Biochemist: A tyrosine at the end of a helix stands out in this site on the PduM family microcompartment protein from Companilactobacillus.

The target reads: MINDQEKLIDAVMKVIETRSHNTFKVESTGKVPDAEVFLVNKKTIISSLDLSFVRDLNDFNLKNPWVDWIQKGLSYDAEFEMKLGFSNLQLLPWNLLVRTPFTFYSKDDKLVSAIQRSAITRNDVMFLEPGSYLLKGQHQLITDYAKEELYTRKIETVERIEENVHGNCGW

The starting minibinder, 85 residues long, reads: MRKLSKKKLKEVKKALREVAEMASNFVTVKDVDELKLFYKYAKEVEKVFGQVVKNHSEDEELKSLLESIESYVKIIKDLIKKYSQ

Structure prediction before any mutation:
């Protein structure tokens, strides 16, 4: 039977379990929310990201208050989904897709993935979401079997435009 | 106090793992307001589940989870003092 201690345990458990199923949604064009949202929401969806936001995030530019807020969220083990407000996926920084825990969605709500391998094999493609985008680096090879699998899974490949730094002494 | 069911105990462990993960991240935080916000939350978790752990003393995982949270909370308290000057 339920006693006062069991009721208190159930109440705290309910708060913790409710957080794990809650999502906070926000537009990047609006006001930066308080960090308290991360205590009650495991997932955060930030929509309408423009290219400057994406670049500030990639550079870890804490002068951008959105980037600062996102970093606070990571301390709460928050999960972030980023919905792009632009269509030019070839402009996405490589490191955001391969080195961060963020999930990116295109403006048309398709998952954007990248694979950190010099050659993309069929096995690599089998872990990708059907109907998604695959961002391909200029130096990556896609095997014939991987191309067949991409076609079958309706995964669109987008070749990234490399931001090359030329003229650097010692590059 | 009555022991929790096997199913409820599993749920408690899952919840404590989530809190412990957050606490482990907060030991590197330098923002006092963030530290205070999390400290308040974590102290409540510590208080509520302290008795549960005592009543399941044979469960080493449950004990270890709470001890981890307690250790991180002590560090966070010290960081609050340090960064508050």
């Amino acid at each position: 039977m339920i006693n006062d201690q069991e009721k208190l345990i159930d109440a705290v458990m309910k708060v913790i379990e409710t957080r794990s199923h809650n999502t906070f949604k926000v537009e990047s064009t609006g006001k930066v929310p308080d960090a308290e949202v991360f205590l009650v929401n495991k997932k955060t969806i930030i929509s309408s990201l423009d290219l400057s936001f994406v670049r500030d995030l990639n550079d870890f530019n804490l002068k951008n208050p959105w980037v600062d807020w996102i970093q606070k969220g990571l301390s709460y083990d928050a999960e972030f989904e980023m919905k792009l407000g632009f269509s030019n996926l070839q402009l996405l920084p490589w490191n955001l897709l391969v080195r961060t825990p963020f999930t990116f969605y295109s403006k048309d709500d398709k998952l954007v993935s990248a694979i950190q391998r010099s050659a993309i094999t069929r096995n690599d493609v089998m872990f990708l979401e059907p109907g998604s985008y695959l961002l391909k680096g200029q130096h990556q090879l896609i095997t014939d079997y991987a191309k067949e699998e991409l076609y079958t899974r309706k995964i669109e490949t987008v070749e990234r435009i490399e931001e090359n730094v030329h003229g650097n002494c010692g590059w | 106090m009555r022991k929790l069911s096997k199913k409820k105990l599993k749920e408690v462990k899952k919840a404590l793992r989530e809190v412990a993960e957050m606490a482990s991240n907060f030991v590197t935080v330098k923002d006092v307001d963030e530290l205070k916000l999390f400290y308040k939350y974590a102290k409540e978790v510590e208080k509520v589940f302290g008795q549960v752990v005592k009543n399941h003393s044979e469960d080493e995982e449950l004990k270890s989870l709470l001890e981890s949270i307690e250790s991180y909370v002590k560090i966070i308290k010290d960081l609050i003092k340090k960064y508050s000057q």

How do they meet?

Structural biologist: Two binder helices cover that tyrosine, Tyr76, and extend to the target's Leu39 and its helix bearing Ile9, Val12 and Met13. All structures and effects on binding here are computed by a model, not measured. Each step is compared with the baseline, the best design so far.

Biochemist: What does F26L do, in the binder's first helix?

Structural biologist: It is predicted to weaken binding greatly. Phe26 rests against the target's Ser75 and Tyr76, and with leucine the model cannot place the binder reliably. Leucine is still hydrophobic, so the flat ring may be what matters.

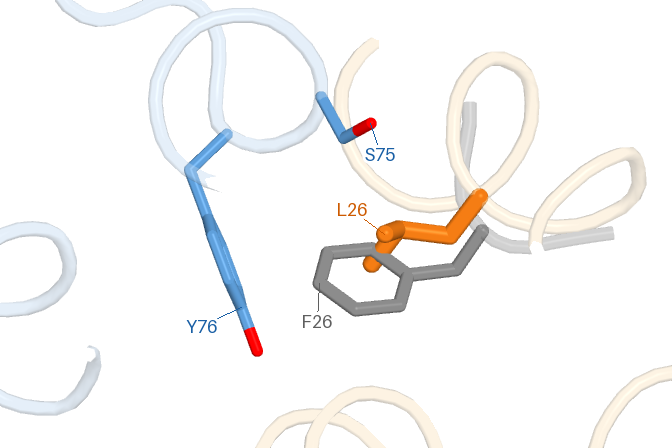
F26L beside target Ser75 and Tyr76, with the old side chain gray, the new one orange and target residues blue. Here and below, any dashes link polar atoms that lie close in one sampled model; the text counts only contacts that most of the models share.

Biochemist: And E34I, in the second helix?

Structural biologist: That ranks far worse. Glu34 lies against the target's Lys72, whereas the isoleucine variant has no dependable binding arrangement. A branched hydrocarbon may be a poor partner for this partly polar spot.

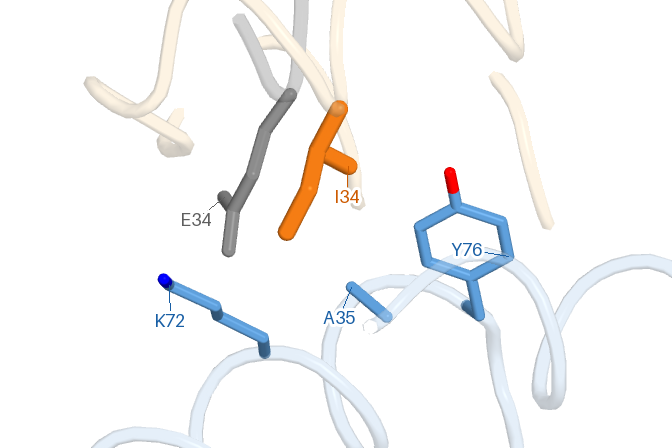
E34I with target Ala35, Lys72 and Tyr76.

Biochemist: How does N25F fare, in the first helix?

Structural biologist: Predicted binding is much weaker. Asn25 hydrogen-bonds to the target's backbone at Leu74 and Ser75. A phenyl ring cannot make those bonds, a likely cause, though the variant's placement is too uncertain to show it.

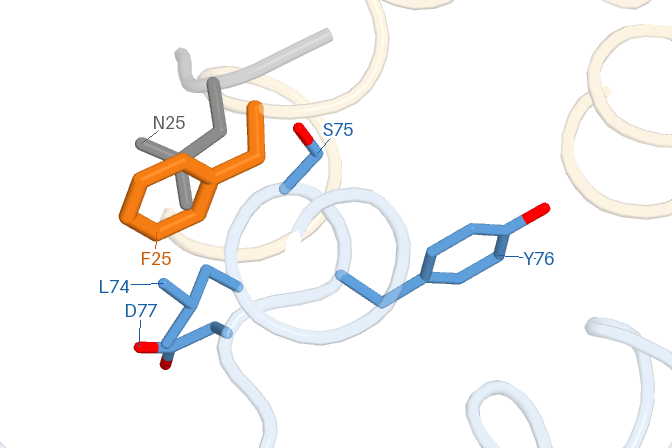
N25F with target Leu74, Ser75, Tyr76 and Asp77.

Biochemist: What about F26T?

Structural biologist: It ranks worse than the baseline. Small, polar threonine probably cannot cover the target's Ser75 and Tyr76 as the ring does, and no trustworthy complex emerges.

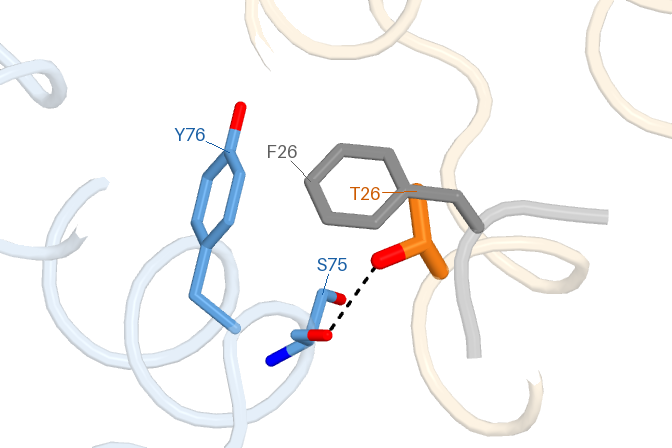
F26T beside target Ser75 and Tyr76.

Biochemist: And M22L, one helical turn earlier?

Structural biologist: This variant is predicted to bind more weakly. Met22 leans on the target's Tyr76, and its flexible, unbranched chain may fit that ring in a way leucine cannot. Leucine's own contacts are unclear because the docking is uncertain.

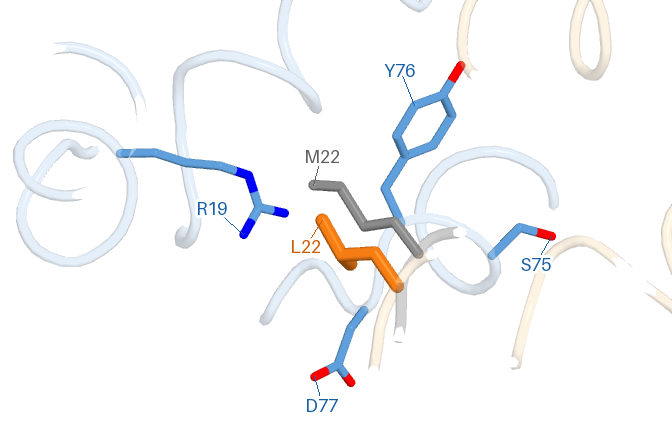
M22L with target Arg19, Ser75, Tyr76 and Asp77.

Biochemist: What happens with F26Y?

Structural biologist: It ranks far worse. The swap adds only a hydroxyl to the ring that meets the target's Ser75 and Tyr76, yet the model no longer settles on a complex. Being aromatic is apparently not enough here.

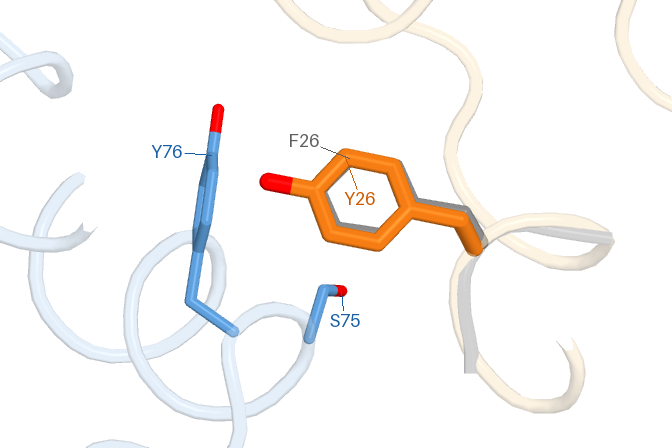
F26Y, laid onto the earlier design's pose, with target Ser75 and Tyr76.

Biochemist: And Y41V, in the second helix?

Structural biologist: That is predicted to weaken binding sharply. Tyr41 sits against the target's Leu39, and valine may be too short to reach it. The variant cannot be placed with confidence, so that remains an inference.

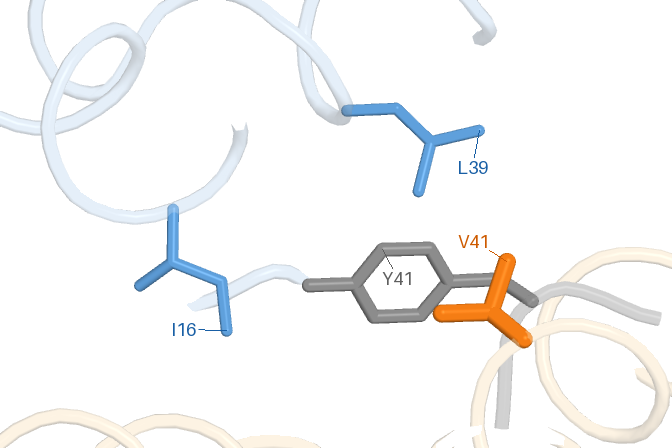
Y41V with target Ile16 and Leu39.

Biochemist: What does R2K do, in the binder's opening loop?

Structural biologist: Predicted binding is about the same. Arg2 forms a salt bridge with the target's Glu6, which lysine only grazes, so that bridge seems to contribute little. The starting design remains the baseline.

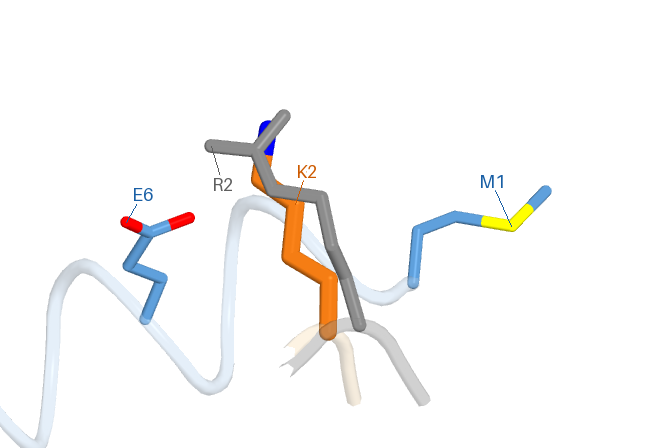
R2K with target Met1 and Glu6.

Biochemist: How about E34N?

Structural biologist: It is predicted to strengthen binding, and this variant becomes the baseline. Asn34 keeps the contact with the target's Lys72 while also touching and hydrogen-bonding to Tyr76. A short, neutral amide can donate or accept such a bond, which may explain its advantage over both glutamate and isoleucine.

Elsewhere, binder Phe38 meets target Tyr76 and binder Leu37 reaches target Ala35. The binder's Glu21 eases off the target's Asp77, while its Asp31 approaches the like-charged target Asp68.

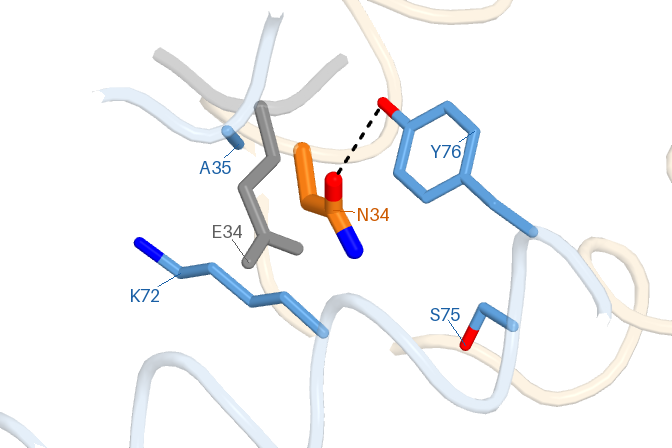
E34N with target Ala35, Lys72, Ser75 and Tyr76.

Biochemist: And L37N, a turn further along?

Structural biologist: That step ranks worse. Leu37 nestles against the target's Ala35, Glu36 and Leu39, whereas asparagine only brushes those residues and Tyr76. The loss of hydrophobic packing is the likely cost.

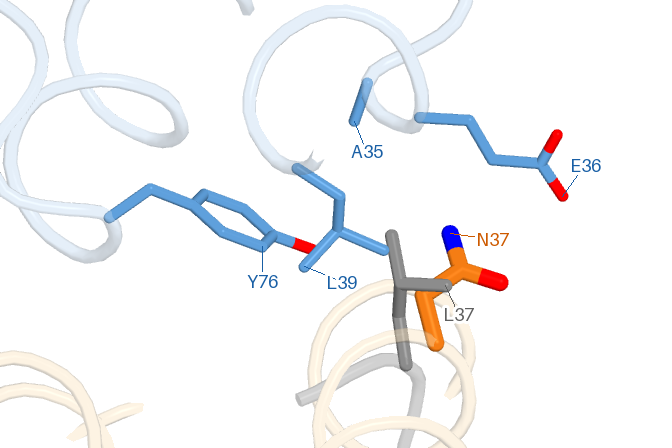
L37N with target Ala35, Glu36, Leu39 and Tyr76.

Biochemist: What comes of E21K, in the first helix?

Structural biologist: The variant is predicted to bind more tightly. Glu21 hardly touches the target's Asp77, but lysine forms a salt bridge with it. Replacing a like charge with an opposite one plausibly explains the gain, and Lys21 joins Asn34 in the baseline.

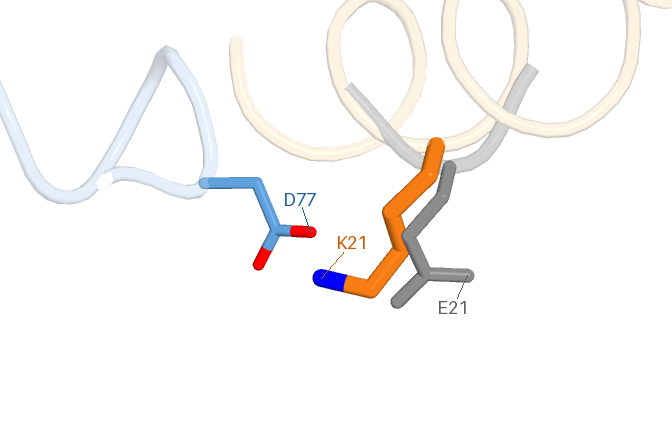
E21K beside target Asp77.

Biochemist: What about L37E?

Structural biologist: Predicted binding is far weaker. Of leucine's partners on the target, glutamate loses Ala35 and Leu39 and keeps only Glu36, setting acid against acid. Repulsion probably compounds the lost packing. Binder Met22 gains a contact with target Arg19, and binder Asn25 a hydrogen bond to the backbone of target Leu74, but these do not compensate.

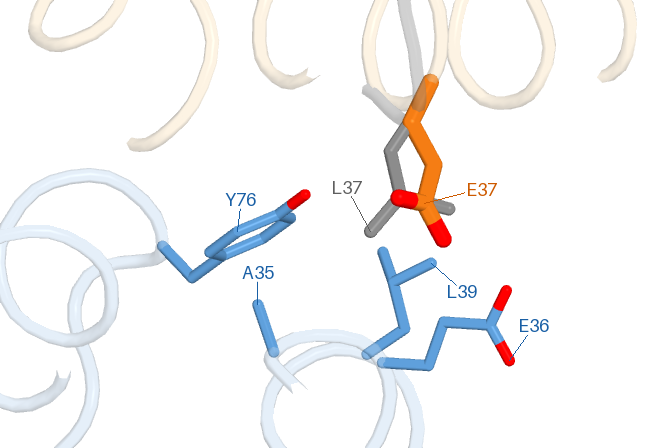
L37E with target Ala35, Glu36, Leu39 and Tyr76.

Biochemist: And R2F?

Structural biologist: It ranks about level with the baseline and is not kept. Arg2 now scarcely reaches the target's Glu6, while phenylalanine lies against both Ile2 and Glu6 of the target. Extra contact from this loop position seems to count for little.

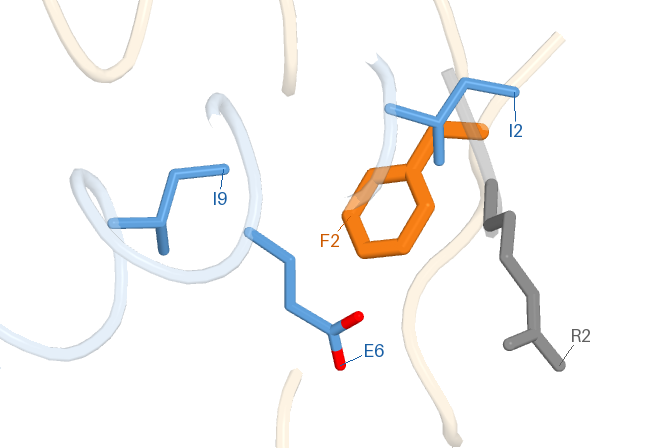
R2F with target Ile2, Glu6 and Ile9.

Biochemist: How does E11R fare, in the first helix?

Structural biologist: Predicted binding is stronger, so Arg11 enters the baseline. Glu11 sits near the target's Glu17, another acid. Arginine turns that into a salt bridge and lays its long chain against the target's Met13, and either could help.

Nearby, binder Lys8 picks up target Met13 as binder Val12 and Ala15 lose it, and binder Glu18 gains a hydrogen bond to target Ser20.

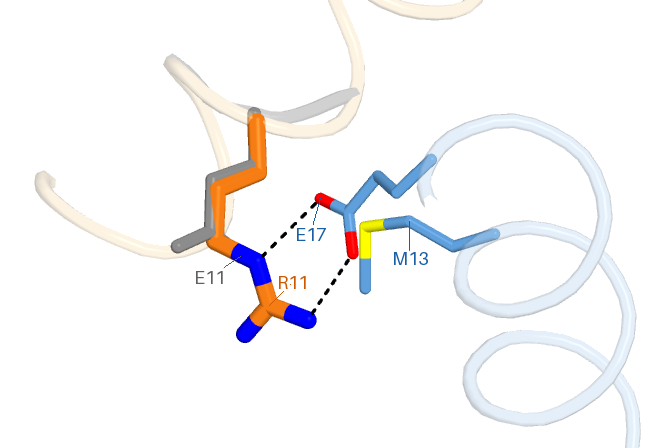
E11R with target Met13 and Glu17.

Biochemist: What does F26Y do on this baseline?

Structural biologist: Again it ranks far worse. Tyr26 touches and hydrogen-bonds to the target's Tyr76 but gives up phenylalanine's contact with Ser75. The binder's Lys8, Glu18 and Leu37 also lose the target's Met13, Ser20 and Ala35, respectively, although binder Val12 regains Met13. Accommodating the hydroxyl may shift the binder at a cost greater than the new bond repays.

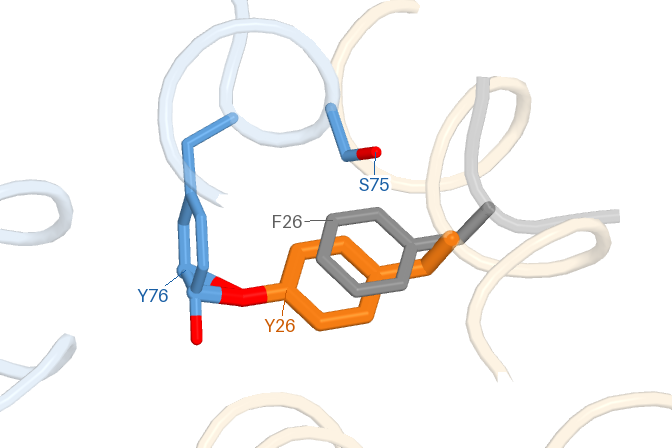
F26Y beside target Ser75 and Tyr76.

Biochemist: And K21R?

Structural biologist: Predicted binding is essentially unchanged, so lysine stays. In this baseline Lys21 simply rests against the target's Asp77. Arginine makes a salt bridge there but also nears the target's positive Lys42, and the two effects may cancel.

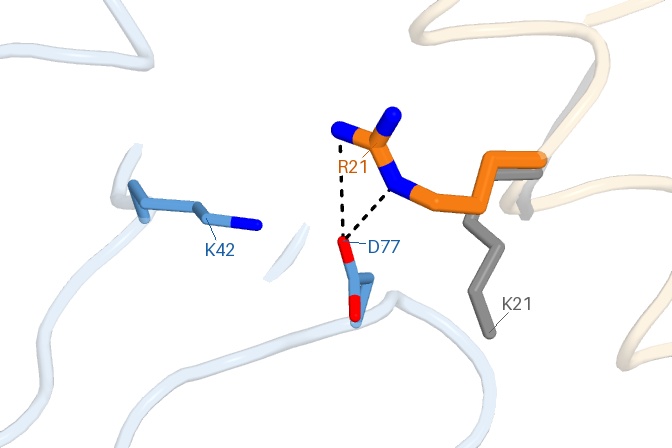
K21R with target Lys42 and Asp77.

Biochemist: What happens with Y41F?

Structural biologist: It ranks about the same, and Tyr41 stays. Phenylalanine keeps the contact with the target's Leu39 and adds Ile16. The binder's Val12, Val19 and Gln51 also gain the target's Met13, Ile16 and Gln5, respectively, without evident benefit. Set beside the valine swap, this suggests that the ring matters and its hydroxyl is dispensable.

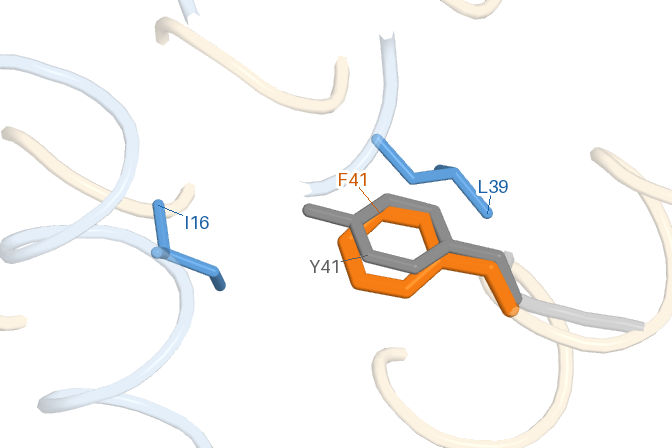
Y41F with target Ile16 and Leu39.

Biochemist: How about L37A?

Structural biologist: That swap is predicted to weaken binding. Alanine loses leucine's contacts with the target's Ala35, Glu36 and Leu39 and only skims Tyr76. The position appears to need bulk as well as a nonpolar side chain.

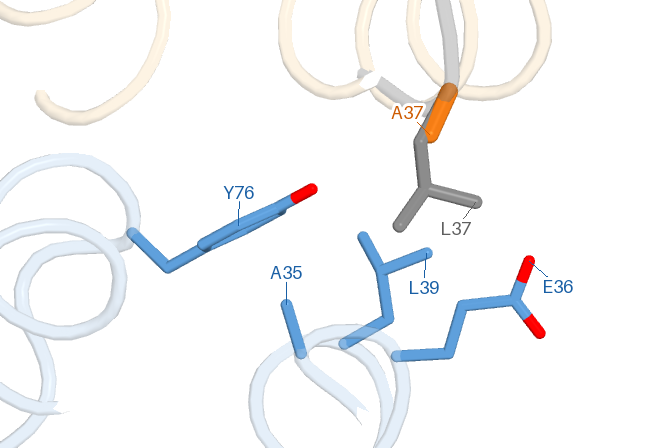
L37A with target Ala35, Glu36, Leu39 and Tyr76.

Biochemist: Which design ranks best overall?

Structural biologist: The one carrying E11R+E21K+E34N. It is predicted to bind far more tightly than the start, and its interface is modelled with confidence.

Its sequence is: MRKLSKKKLKRVKKALREVAKMASNFVTVKDVDNLKLFYKYAKEVEKVFGQVVKNHSEDEELKSLLESIESYVKIIKDLIKKYSQ

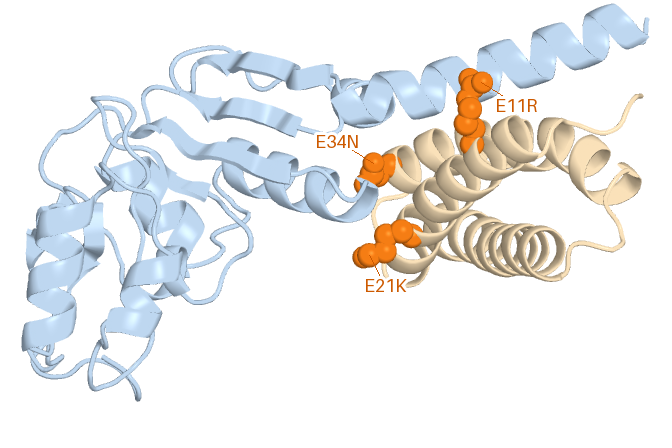
The whole final complex, with the target pale blue, the binder pale orange and the side chains that differ from the start as orange spheres.

Biochemist: So what does this target want from a binder?

Structural biologist: The predictions favor a close fit around the target's Tyr76. On the binder, that means flexible methionine at 22, phenylalanine at 26 and two small amides, with Asn25 bonding to the target's backbone and Asn34 to the tyrosine itself. Over the target's Leu39, they favor leucine at binder position 37 and an aromatic ring at 41.

They also favor positive side chains facing the target's acids, with arginine at 11 opposite Glu17 and lysine or arginine at 21 opposite Asp77. The binder's Val48, Phe49 and Val52 cover the hydrophobic patch around the target's Ile9, though no swap tests them, and binder position 2 tolerates quite different side chains.

The predictions argue against acids facing acids, small or polar residues at 37, valine at 41, leucine at 22 and hydrophobic replacements for either amide. At 26, every substitute tried ranks worse, even one that adds just a hydroxyl.